Side-chain replacements in an antibody Fv modelled against an Smr domain-containing protein

The starting design is an antibody Fv that sits across helices and strands of its target, an Smr domain-containing protein from Acidobacteriota. All structures here are model-generated, and all binding effects are predicted from them rather than measured.

Target: MSLTIKTVNLKSDMPSVEEALQRLARELAIARKENVTLLKIIHGYGSTGAGGDIRIAVQRRLHDQIQEGQVRGCIFGENWSKTDDTTWRLLQAHSELKSDPHLGRRNQGITVVLL

Starting design: VH: EVQLVESGGGLVQPGGSLRLSCAASGFTDDENFIHWVRQAPGKGLEWVASIRFYNGKTYYADSVKGRFTISADTSKNTAYLQMNSLRAEDTAVYYCARADVPMDKLKKPFAYWGQGTLVTVSS VL: DIQMTQSPSSLSASVGDRVTITCRASQSIGYFLAWYQQKPGKAPKLLIYSASILESGVPSRFSGSRSGTDFTLTISSLQPEDFATYYCQQDLGMPFTFGQGTKVEIK

The two are predicted to dock like this:
């Protein structure tokens, strides 16, 4: 069975952390309505500080969502690879992910969200 | 090592009260829920109530709402289920359970269970 | 509330048999589905989460699958230790709900 995959960029136009979190809430609601099963979140990585703050806040908010039952889990972009046990199990269940361009890139600027 | 230990079960008359305890140990994160799930003799599993230690937010099954109160003492890593106005249909083994929710993996719902404590509501 | 309808309620099987248990959700729950094994006098044990992912230490003869709102637990070659009661559970949200259970008995 094919996944429905979507990518969203939370850092476009240099948002504040609060603006990025509001955008996250909207994009999660849209993704659920559209039956998206794998949502890639671009939040940036913090060599400048600003991308780091957004990353931390987004990953914490997603963790809250997981605990409340609306998100199945996350895989951080640095762990989105065949050597990660959770990723490997997903690749076995959904072989179409083997061609994903982010796989194995260890991109700390993204988080893979499983809905 | 993660452990959940229930206590406080026993025999009680209809209309009576009991307080169950769920002592949790070995967890490094208090942001998770503690859940109560019950199983009547020879029957299936029924979720009863949940509390999130982090903020004390509570949730109840309709079958117990208004009669049962879940609470927590974070200093003791213990959740409680105060059961009032008990009825025969509340007779069950009561389990406490917890999910495993790591930051960057998939959630495992009800990954940890206690041994259960028996509540018998009988004349 | 999301109702989980599990079938069959019981089955008899021999060691080595392929066993299939089904669970239907009353509405879409995506992949928010878990399977538990329970032996008499014991707490349930998580077998499968996210519909198809095996918990650590669970033998590979167990598998889970999803087709829309229909979910299947399969034991490819039943072993003596697999005689137990199996429950599905939706974990999309509260109230969390379980199937009625399937008792797997020796034939």
């Amino acid at each position: 069975m094919s996944l429905t995959i979507k990518t969203v960029n939370l850092k476009s136009d240099m948002p504040s952390v609060e603006e990025a979190l509001q955008r996250l809430a909207r994009e999660l609601a849209i993704a659920r309505k559209e039956n998206v099963t794998l949502l890639k979140i671009i939040h940036g990585y913090g060599s400048t500080g600003a991308g780091g703050d957004i990353r931390i806040a987004v990953q914490r908010r997603l963790h809250d969502q997981i605990q409340e039952g609306q998100v199945r889990g996350c895989i951080f972009g640095e762990n989105w690879s065949k050597t990660d046990d959770t990723t490997w199990r997903l690749l076995q269940a959904h072989s179409e992910l083997k061609s994903d361009p982010h796989l194995g890139r260890r991109n700390q600027g993204i988080t893979v969200v499983l809905l | 090592e993660v452990q959940l230990v229930e206590s406080g079960g026993g025999l009680v008359q209809p209309g009576g009260s009991l307080r169950l305890s769920c002592a949790a140990s070995g967890f490094t994160d208090d942001e998770n829920f503690i859940h109560w799930v019950r199983q009547a003799p020879g029957k299936g599993l029924e979720w009863v109530a949940s509390i999130r230690f982090y903020n004390g937010k509570t949730y109840y099954a309709d079958s117990v709402k208004g009669r049962f109160t879940i609470s927590a003492d974070t200093s003791k890593n213990t959740a409680y289920l105060q059961m009032n106005s008990l009825r025969a249909e509340d007779t069950a083994v009561y389990y406490c359970a917890r999910a495993d929710v790591p930051m960057d993996k998939l959630k495992k719902p009800f990954a940890y269970w206690g041994q259960g404590t028996l509540v018998t509501v009988s004349s | 509330d999301i109702q989980m309808t599990q079938s069959p309620s019981s089955l008899s099987a021999s060691v080595g048999d392929r066993v299939t248990i089904t669970c239907r959700a009353s509405q879409s729950i995506g992949y928010f589905l878990a399977w538990y094994q329970q032996k008499p006098g014991k707490a349930p044990k998580l077998l499968i989460y996210s519909a198809s992912i095996l918990e650590s230490g669970v033998p590979s003869r167990f598998s889970g699958s999803r087709s829309g709102t229909d979910f299947t637990l399969t034991i490819s070659s039943l072993q003596p230790e697999d005689f137990a009661t199996y429950y599905c559970q939706q974990d999309l949200g509260m109230p969390f709900t379980f199937g009625q259970g399937t008792k797997v008995e020796i034939k």

Numbering is sequential along each chain. Binder residues are marked heavy or light, and all others belong to the target. The heavy CDR-H3 loop runs from the helix bearing His63, Ile66 and Gln67 to the strand spanning Arg72 to Phe76, where it makes backbone hydrogen bonds. Heavy Arg52 forms salt bridges with Asp64 and Glu68, while light Tyr31 and Phe32 lie around Arg72. Each variant is made from, and compared with, the best design so far, called the incumbent.

(1) Heavy L106Y replaces a CDR-H3 leucine that packs against target Arg72, Gly73, Thr86 and Leu114. With it in place, the binder is predicted to underperform the incumbent. The tyrosine keeps these contacts except Gly73. Heavy Phe33 and Tyr59 gain contact with Glu68, but light Tyr31 leaves Thr37 and light Leu54 loses its backbone hydrogen bond to Arg89. The larger ring may fit poorly and shift the Fv.

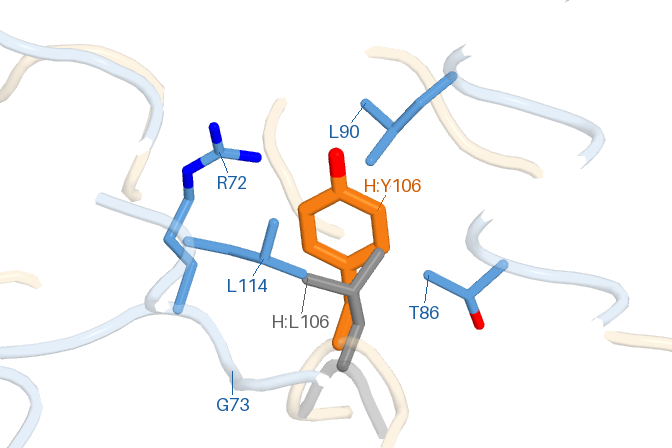
Heavy L106Y with target Arg72, Gly73, Thr86, Leu90 and Leu114, showing the old side chain in gray, the new in orange and target residues in blue. Each close-up shows one of several predicted models, with close polar atoms joined by dashes; only those that persist from model to model count as bonds in the text.

(2) Heavy R52H/D104L replaces the CDR-H2 arginine paired with target Asp64 and Glu68, and the CDR-H3 aspartate that lies against Phe76 and hydrogen-bonds to Asn79. This variant is expected to bind far more loosely, and it yields no reliable model of the complex. Histidine is shorter than arginine and mostly neutral, and a leucine side chain cannot hydrogen-bond. Either loss could be responsible.

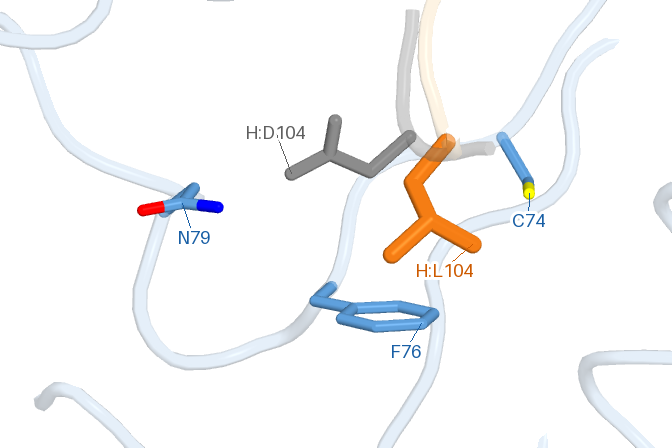
Heavy D104L with target Cys74, Phe76 and Asn79.

(3) Heavy V101L lengthens a CDR-H3 valine that rests on target Ile66 and Gln67 and bonds through its backbone to His63. Swapping it in leaves a much weaker predicted binder. The placement of the Fv becomes uncertain, so no new contacts can be read. There may be too little room against the helix for leucine.

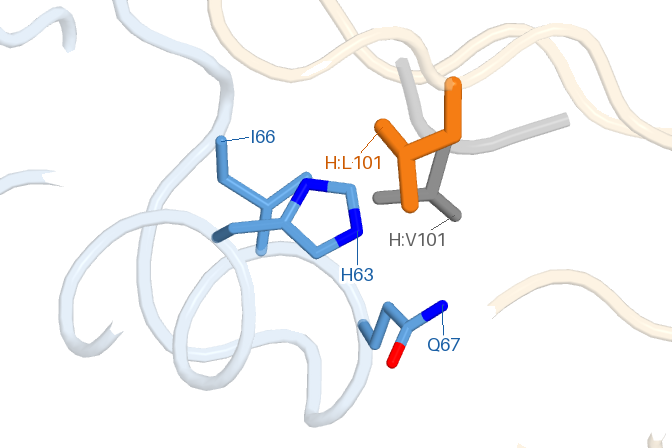
Heavy V101L with target His63, Ile66 and Gln67.

(4) Heavy D104E/L106Y lengthens the aspartate beside target Phe76 and Asn79 and again replaces the leucine on Arg72, Gly73, Thr86 and Leu114. The variant is predicted to bind less avidly than the incumbent. The glutamate keeps the bond to Asn79, adds one to the Phe76 backbone and reaches Ile75. However, the losses seen with L106Y alone recur, and heavy Met103 leaves Phe76. The tyrosine is the probable liability, and glutamate does not offset it.

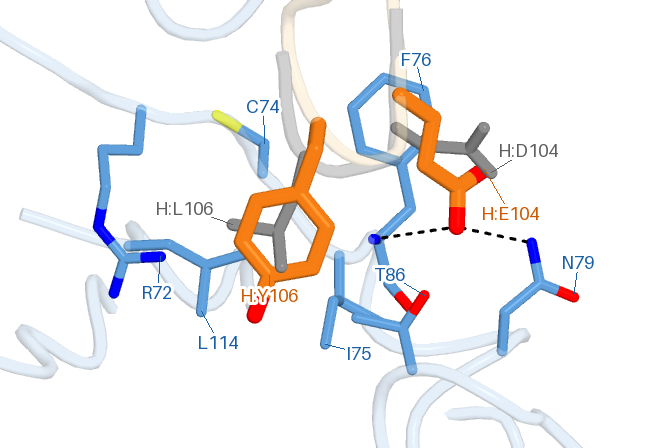
Heavy D104E/L106Y with target Arg72, Cys74, Ile75, Phe76, Asn79, Thr86 and Leu114.

(5) Heavy D104P replaces the same aspartate, the partner of target Phe76 and Asn79, on its own. In the predictions the binder falls far behind the incumbent, and no dependable binding geometry emerges. Proline removes the polar side chain and restricts the backbone just before heavy Lys105, which pairs with Cys74. Both effects may matter.

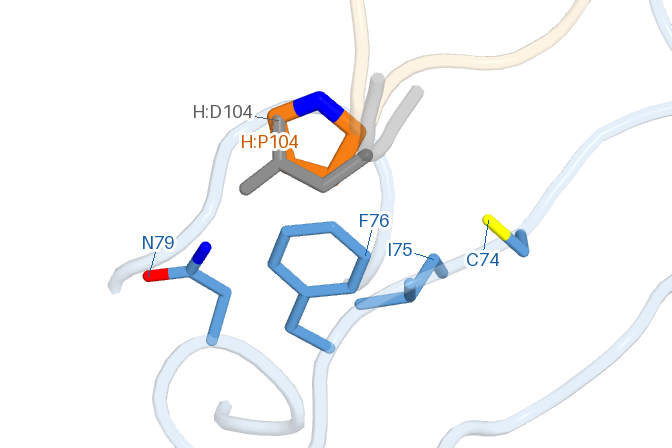
Heavy D104P with target Cys74, Ile75, Phe76 and Asn79.

(6) Heavy P102G replaces a CDR-H3 proline that only grazes target His63. Once it is adopted, the binder is predicted to bind more tightly, and this variant becomes the incumbent. The glycine makes only marginal contact with His63 and Ile66. Heavy Asp104 gains a hydrogen bond to the Phe76 backbone, while heavy Val101 loses its bond to His63 and light Phe32 leaves Gly69. The benefit is probably indirect, with a more flexible loop settling better along the strand.

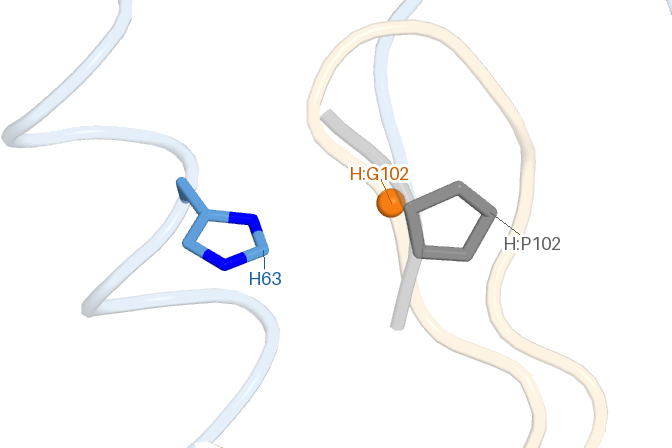
Heavy P102G with target His63.

(7) Heavy G102K with light E55R replaces that glycine, close to target His63 and Ile66, and a CDR-L2 glutamate at the fringe of Arg89. The pair leaves a far weaker predicted binder, with no trustworthy docked arrangement. Lysine may crowd the loop, and the new arginine may repel Arg89, but their effects cannot be separated.

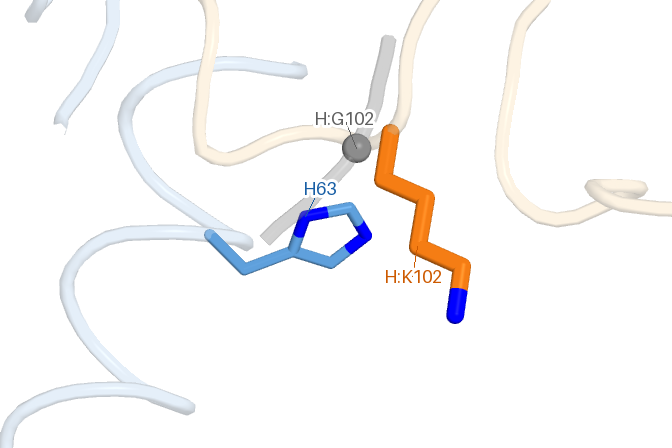
Heavy G102K with target His63, the variant being laid onto the earlier design's pose.

(8) Heavy D30N neutralizes a CDR-H1 aspartate that has no persistent contact with the target. The variant is expected to bind about as well as the incumbent and is not retained. The asparagine also stays clear, although heavy Asp104 gains packing against Asn79. The charge at this peripheral position appears to matter little.

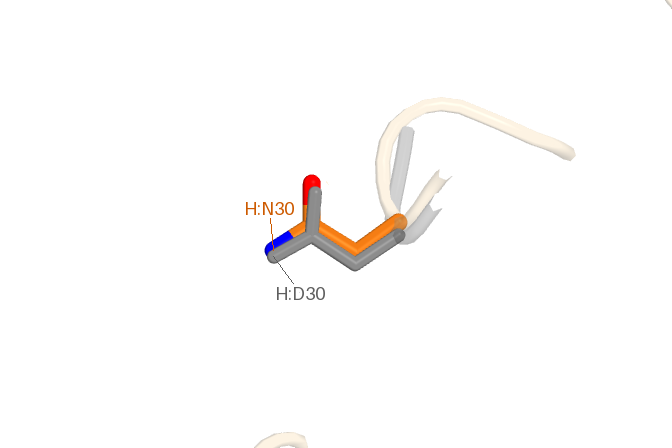
Heavy D30N, with no target residue close enough to be drawn.

(9) Heavy K107R replaces a CDR-H3 lysine that packs against target Ile66 and pairs backbone to backbone with Arg72. With arginine in place, the computed interface underperforms that of the incumbent. Arginine keeps those interactions, reaches Gly69 and hydrogen-bonds to the backbone of Ile66 and Gln67. The contacts therefore do not explain the decline, though burying the bulkier guanidinium group may carry a cost.

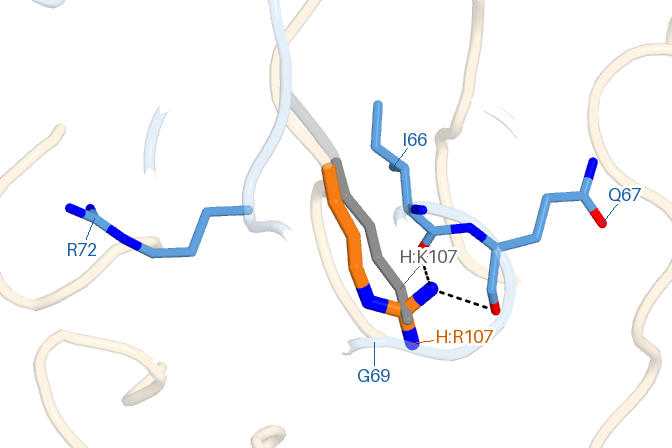
Heavy K107R with target Ile66, Gln67, Gly69 and Arg72.

(10) Light Y31N replaces a CDR-L1 tyrosine that covers target Leu3, Thr37, Arg72 and His94. The resulting binder is expected to hold the target more loosely. Asparagine retains only Arg72. Heavy Met103 and Asp104 gain contact with Cys74, but heavy Lys107 leaves Ile66 and light Ile53 leaves Arg89. A small amide probably cannot span the surface that the ring covers.

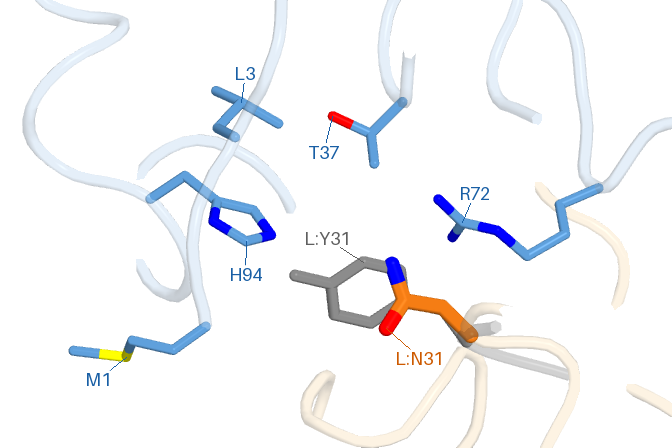
Light Y31N with target Met1, Leu3, Thr37, Arg72 and His94.

(11) Heavy F33Y adds a hydroxyl to a CDR-H1 phenylalanine that, in the incumbent, brushes target Gln67 and Glu68. Swapping it in leaves an equally good predicted binder, and phenylalanine stays. The tyrosine hydrogen-bonds to Glu68 and light Phe32 regains Gly69, while heavy Glu31 loses its backbone bond to Gln67. These changes may simply cancel.

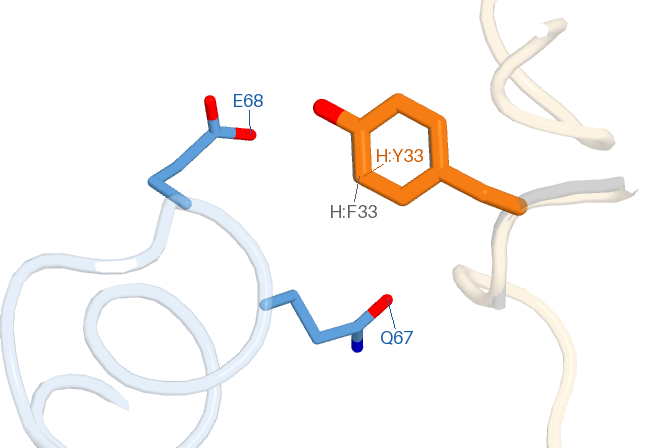
Heavy F33Y with target Gln67 and Glu68.

(12) Heavy E31D shortens a CDR-H1 glutamate that hydrogen-bonds to target His63 and, through its backbone, to Gln67. The variant is predicted to bind more avidly and becomes the incumbent. The aspartate keeps the Gln67 bond, loses the His63 bond and sits near the like-charged Asp64, which does not account for a gain. Heavy Lys107 acquires a bond to the Ile66 backbone as heavy Val101 leaves that residue, so a small repositioning may be responsible.

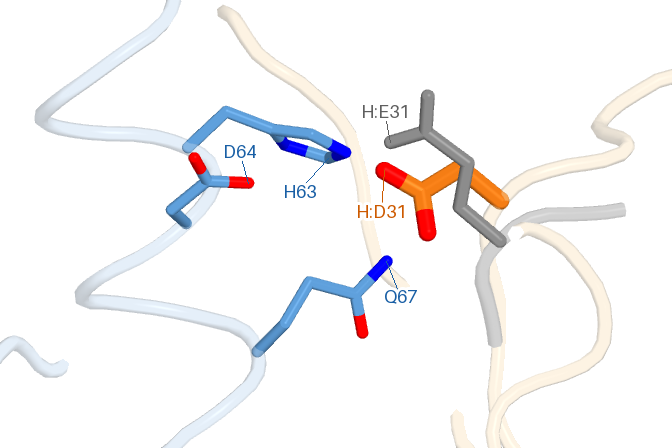
Heavy E31D with target His63, Asp64 and Gln67.

(13) Heavy K107R is now made in this background, where the lysine packs against target Ile66, bonds to its backbone and pairs with Arg72. The binder is again predicted to underperform the incumbent. Arginine adds Gly69 and the Gln67 backbone to these contacts, and heavy Val101 returns to Ile66. The preference for lysine thus holds in both backgrounds, although the contacts offer no reason for it.

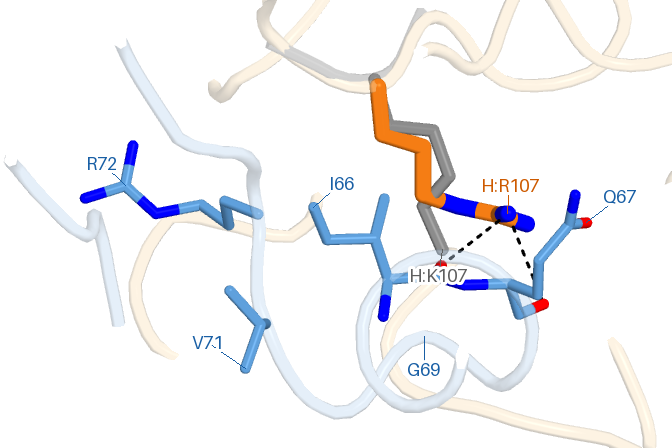
Heavy K107R with target Ile66, Gln67, Gly69, Val71 and Arg72.

(14) Heavy D31L with light L92Y replaces the aspartate near target Asp64 and Gln67, and a CDR-L3 leucine resting on Gln70. With both adopted, modelled binding is far looser. The new leucine keeps the Gln67 bond and packs against His63, and the tyrosine keeps Gln70 and adds a backbone bond to it. However, heavy Arg52 leaves Gln67 and heavy Leu106 leaves Gly73 and Thr86. Either larger side chain may displace the Fv enough to outweigh the local gains.

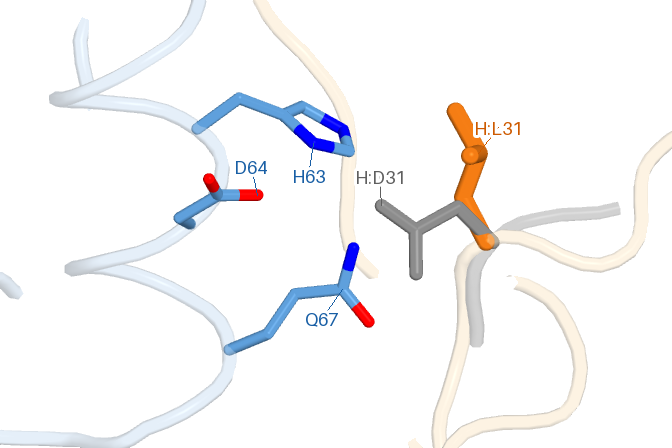
Heavy D31L with target His63, Asp64 and Gln67.

(15) Light F32R/S56D replaces the CDR-L1 phenylalanine that lies across target Gln70, Val71, Arg72 and Leu115, and a CDR-L2 serine in faint contact with Arg89. These replacements leave a much weaker predicted binder. The arginine bonds to the Gly69 backbone but packs only against the like-charged Arg72. The aspartate forms a salt bridge with Arg89 while approaching Asp85. Lost aromatic packing is a plausible cause, but neither replacement is tested alone.

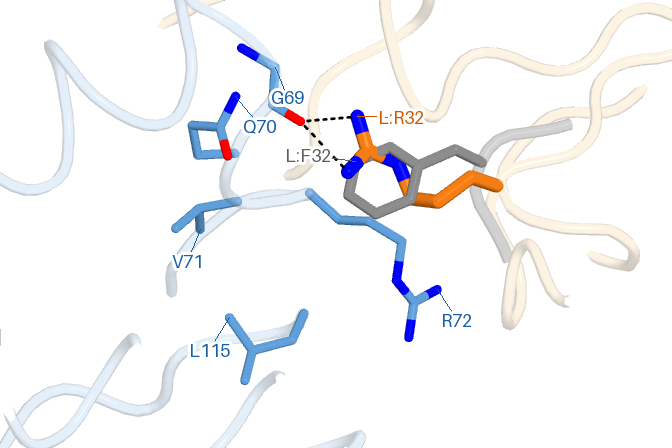
Light F32R with target Gly69, Gln70, Val71, Arg72 and Leu115.

(16) Heavy Y59W with light P95L replaces a CDR-H2 tyrosine hydrogen-bonded to target Glu68, and a CDR-L3 proline with no lasting target contact. The variant is expected to bind more avidly than the incumbent, and both replacements are carried forward. Tryptophan packs against Glu68 instead of bonding to it, while the leucine stays off the target. Heavy Leu106 gains Ile75, light Phe32 regains Gly69, and the heavy Lys107 bond moves from the backbone of Ile66 to that of Gln67. The broader ring, a reshaped CDR-L3 or both could be responsible.

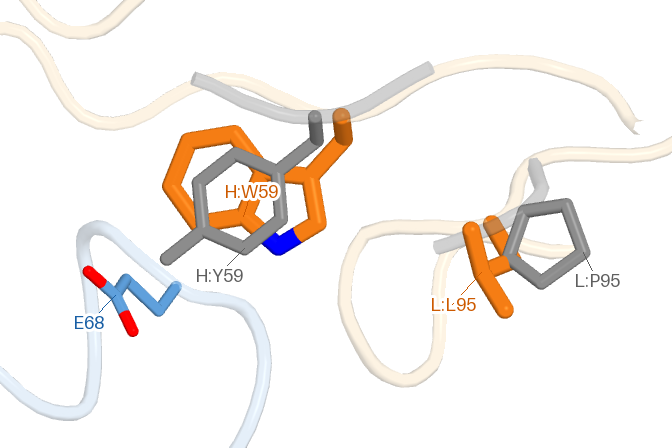
Heavy Y59W and light P95L with target Glu68.

(17) Heavy M103W replaces a CDR-H3 methionine lying against target Gln59 and His63. With it in place, the binder is predicted to match the incumbent, and methionine stays. The tryptophan keeps both contacts and adds Arg60, while heavy Leu106 trades Ile75 for Arg72. The site appears to have room for a large ring without rewarding it.

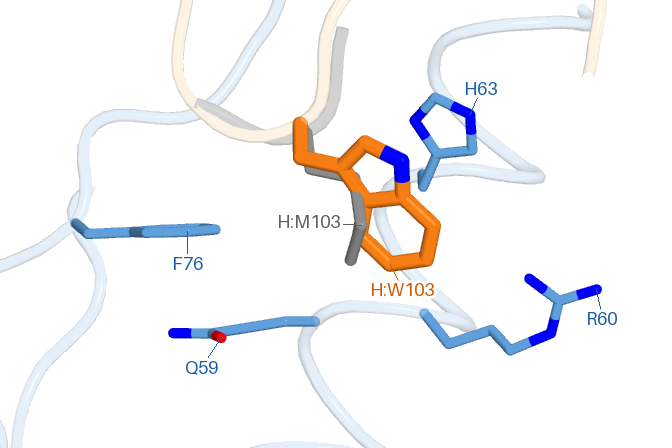
Heavy M103W with target Gln59, Arg60, His63 and Phe76.

The best design overall is variant 16, carrying heavy E31D/Y59W/P102G and light P95L. It is predicted to bind far better than the starting design, and its interface is modelled with confidence.

Final design: VH: EVQLVESGGGLVQPGGSLRLSCAASGFTDDDNFIHWVRQAPGKGLEWVASIRFYNGKTWYADSVKGRFTISADTSKNTAYLQMNSLRAEDTAVYYCARADVGMDKLKKPFAYWGQGTLVTVSS VL: DIQMTQSPSSLSASVGDRVTITCRASQSIGYFLAWYQQKPGKAPKLLIYSASILESGVPSRFSGSRSGTDFTLTISSLQPEDFATYYCQQDLGMLFTFGQGTKVEIK

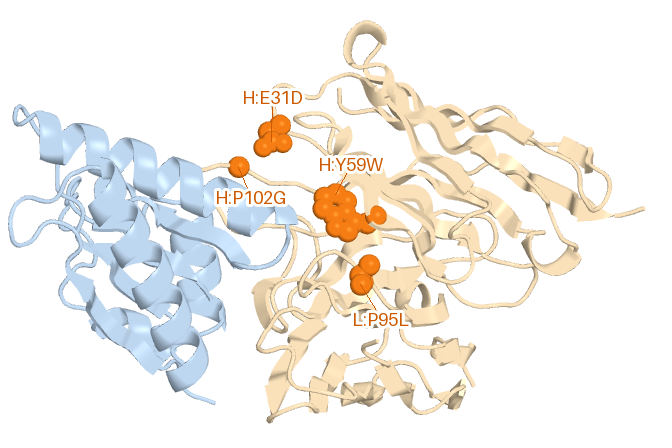
The whole final complex, with the target in pale blue, the binder in pale orange and side chains that differ from the start as orange spheres.

Against this target, the predictions favor a CDR-H3 loop that pairs with the Arg72 and Cys74 backbone through heavy Lys107 and Lys105. The loop does best with compact valine at heavy 101, flexible glycine at 102, leucine at 106 and lysine at 107. An acidic residue at heavy 104 can bond to Asn79 and the Phe76 backbone, and heavy 103 accepts methionine or tryptophan.

Around target Gln67 and Glu68, the favored design has a short aspartate at heavy 31 and aromatic rings at heavy 33 and 59. Heavy Arg52 pairs with Asp64 and Glu68. Around Arg72, it keeps the broad rings of light Tyr31 and Phe32. The support for heavy Arg52, heavy Trp59, light Phe32 and light Leu95 comes from paired replacements, so their individual value is less certain.

The predictions disfavor leucine at heavy 101, proline at heavy 104, tyrosine at heavy 106, arginine at heavy 107 and a small amide at light 31. Added hydrogen bonds or salt bridges do not by themselves signal improvement here, and are best judged together with the packing kept across the rest of the interface.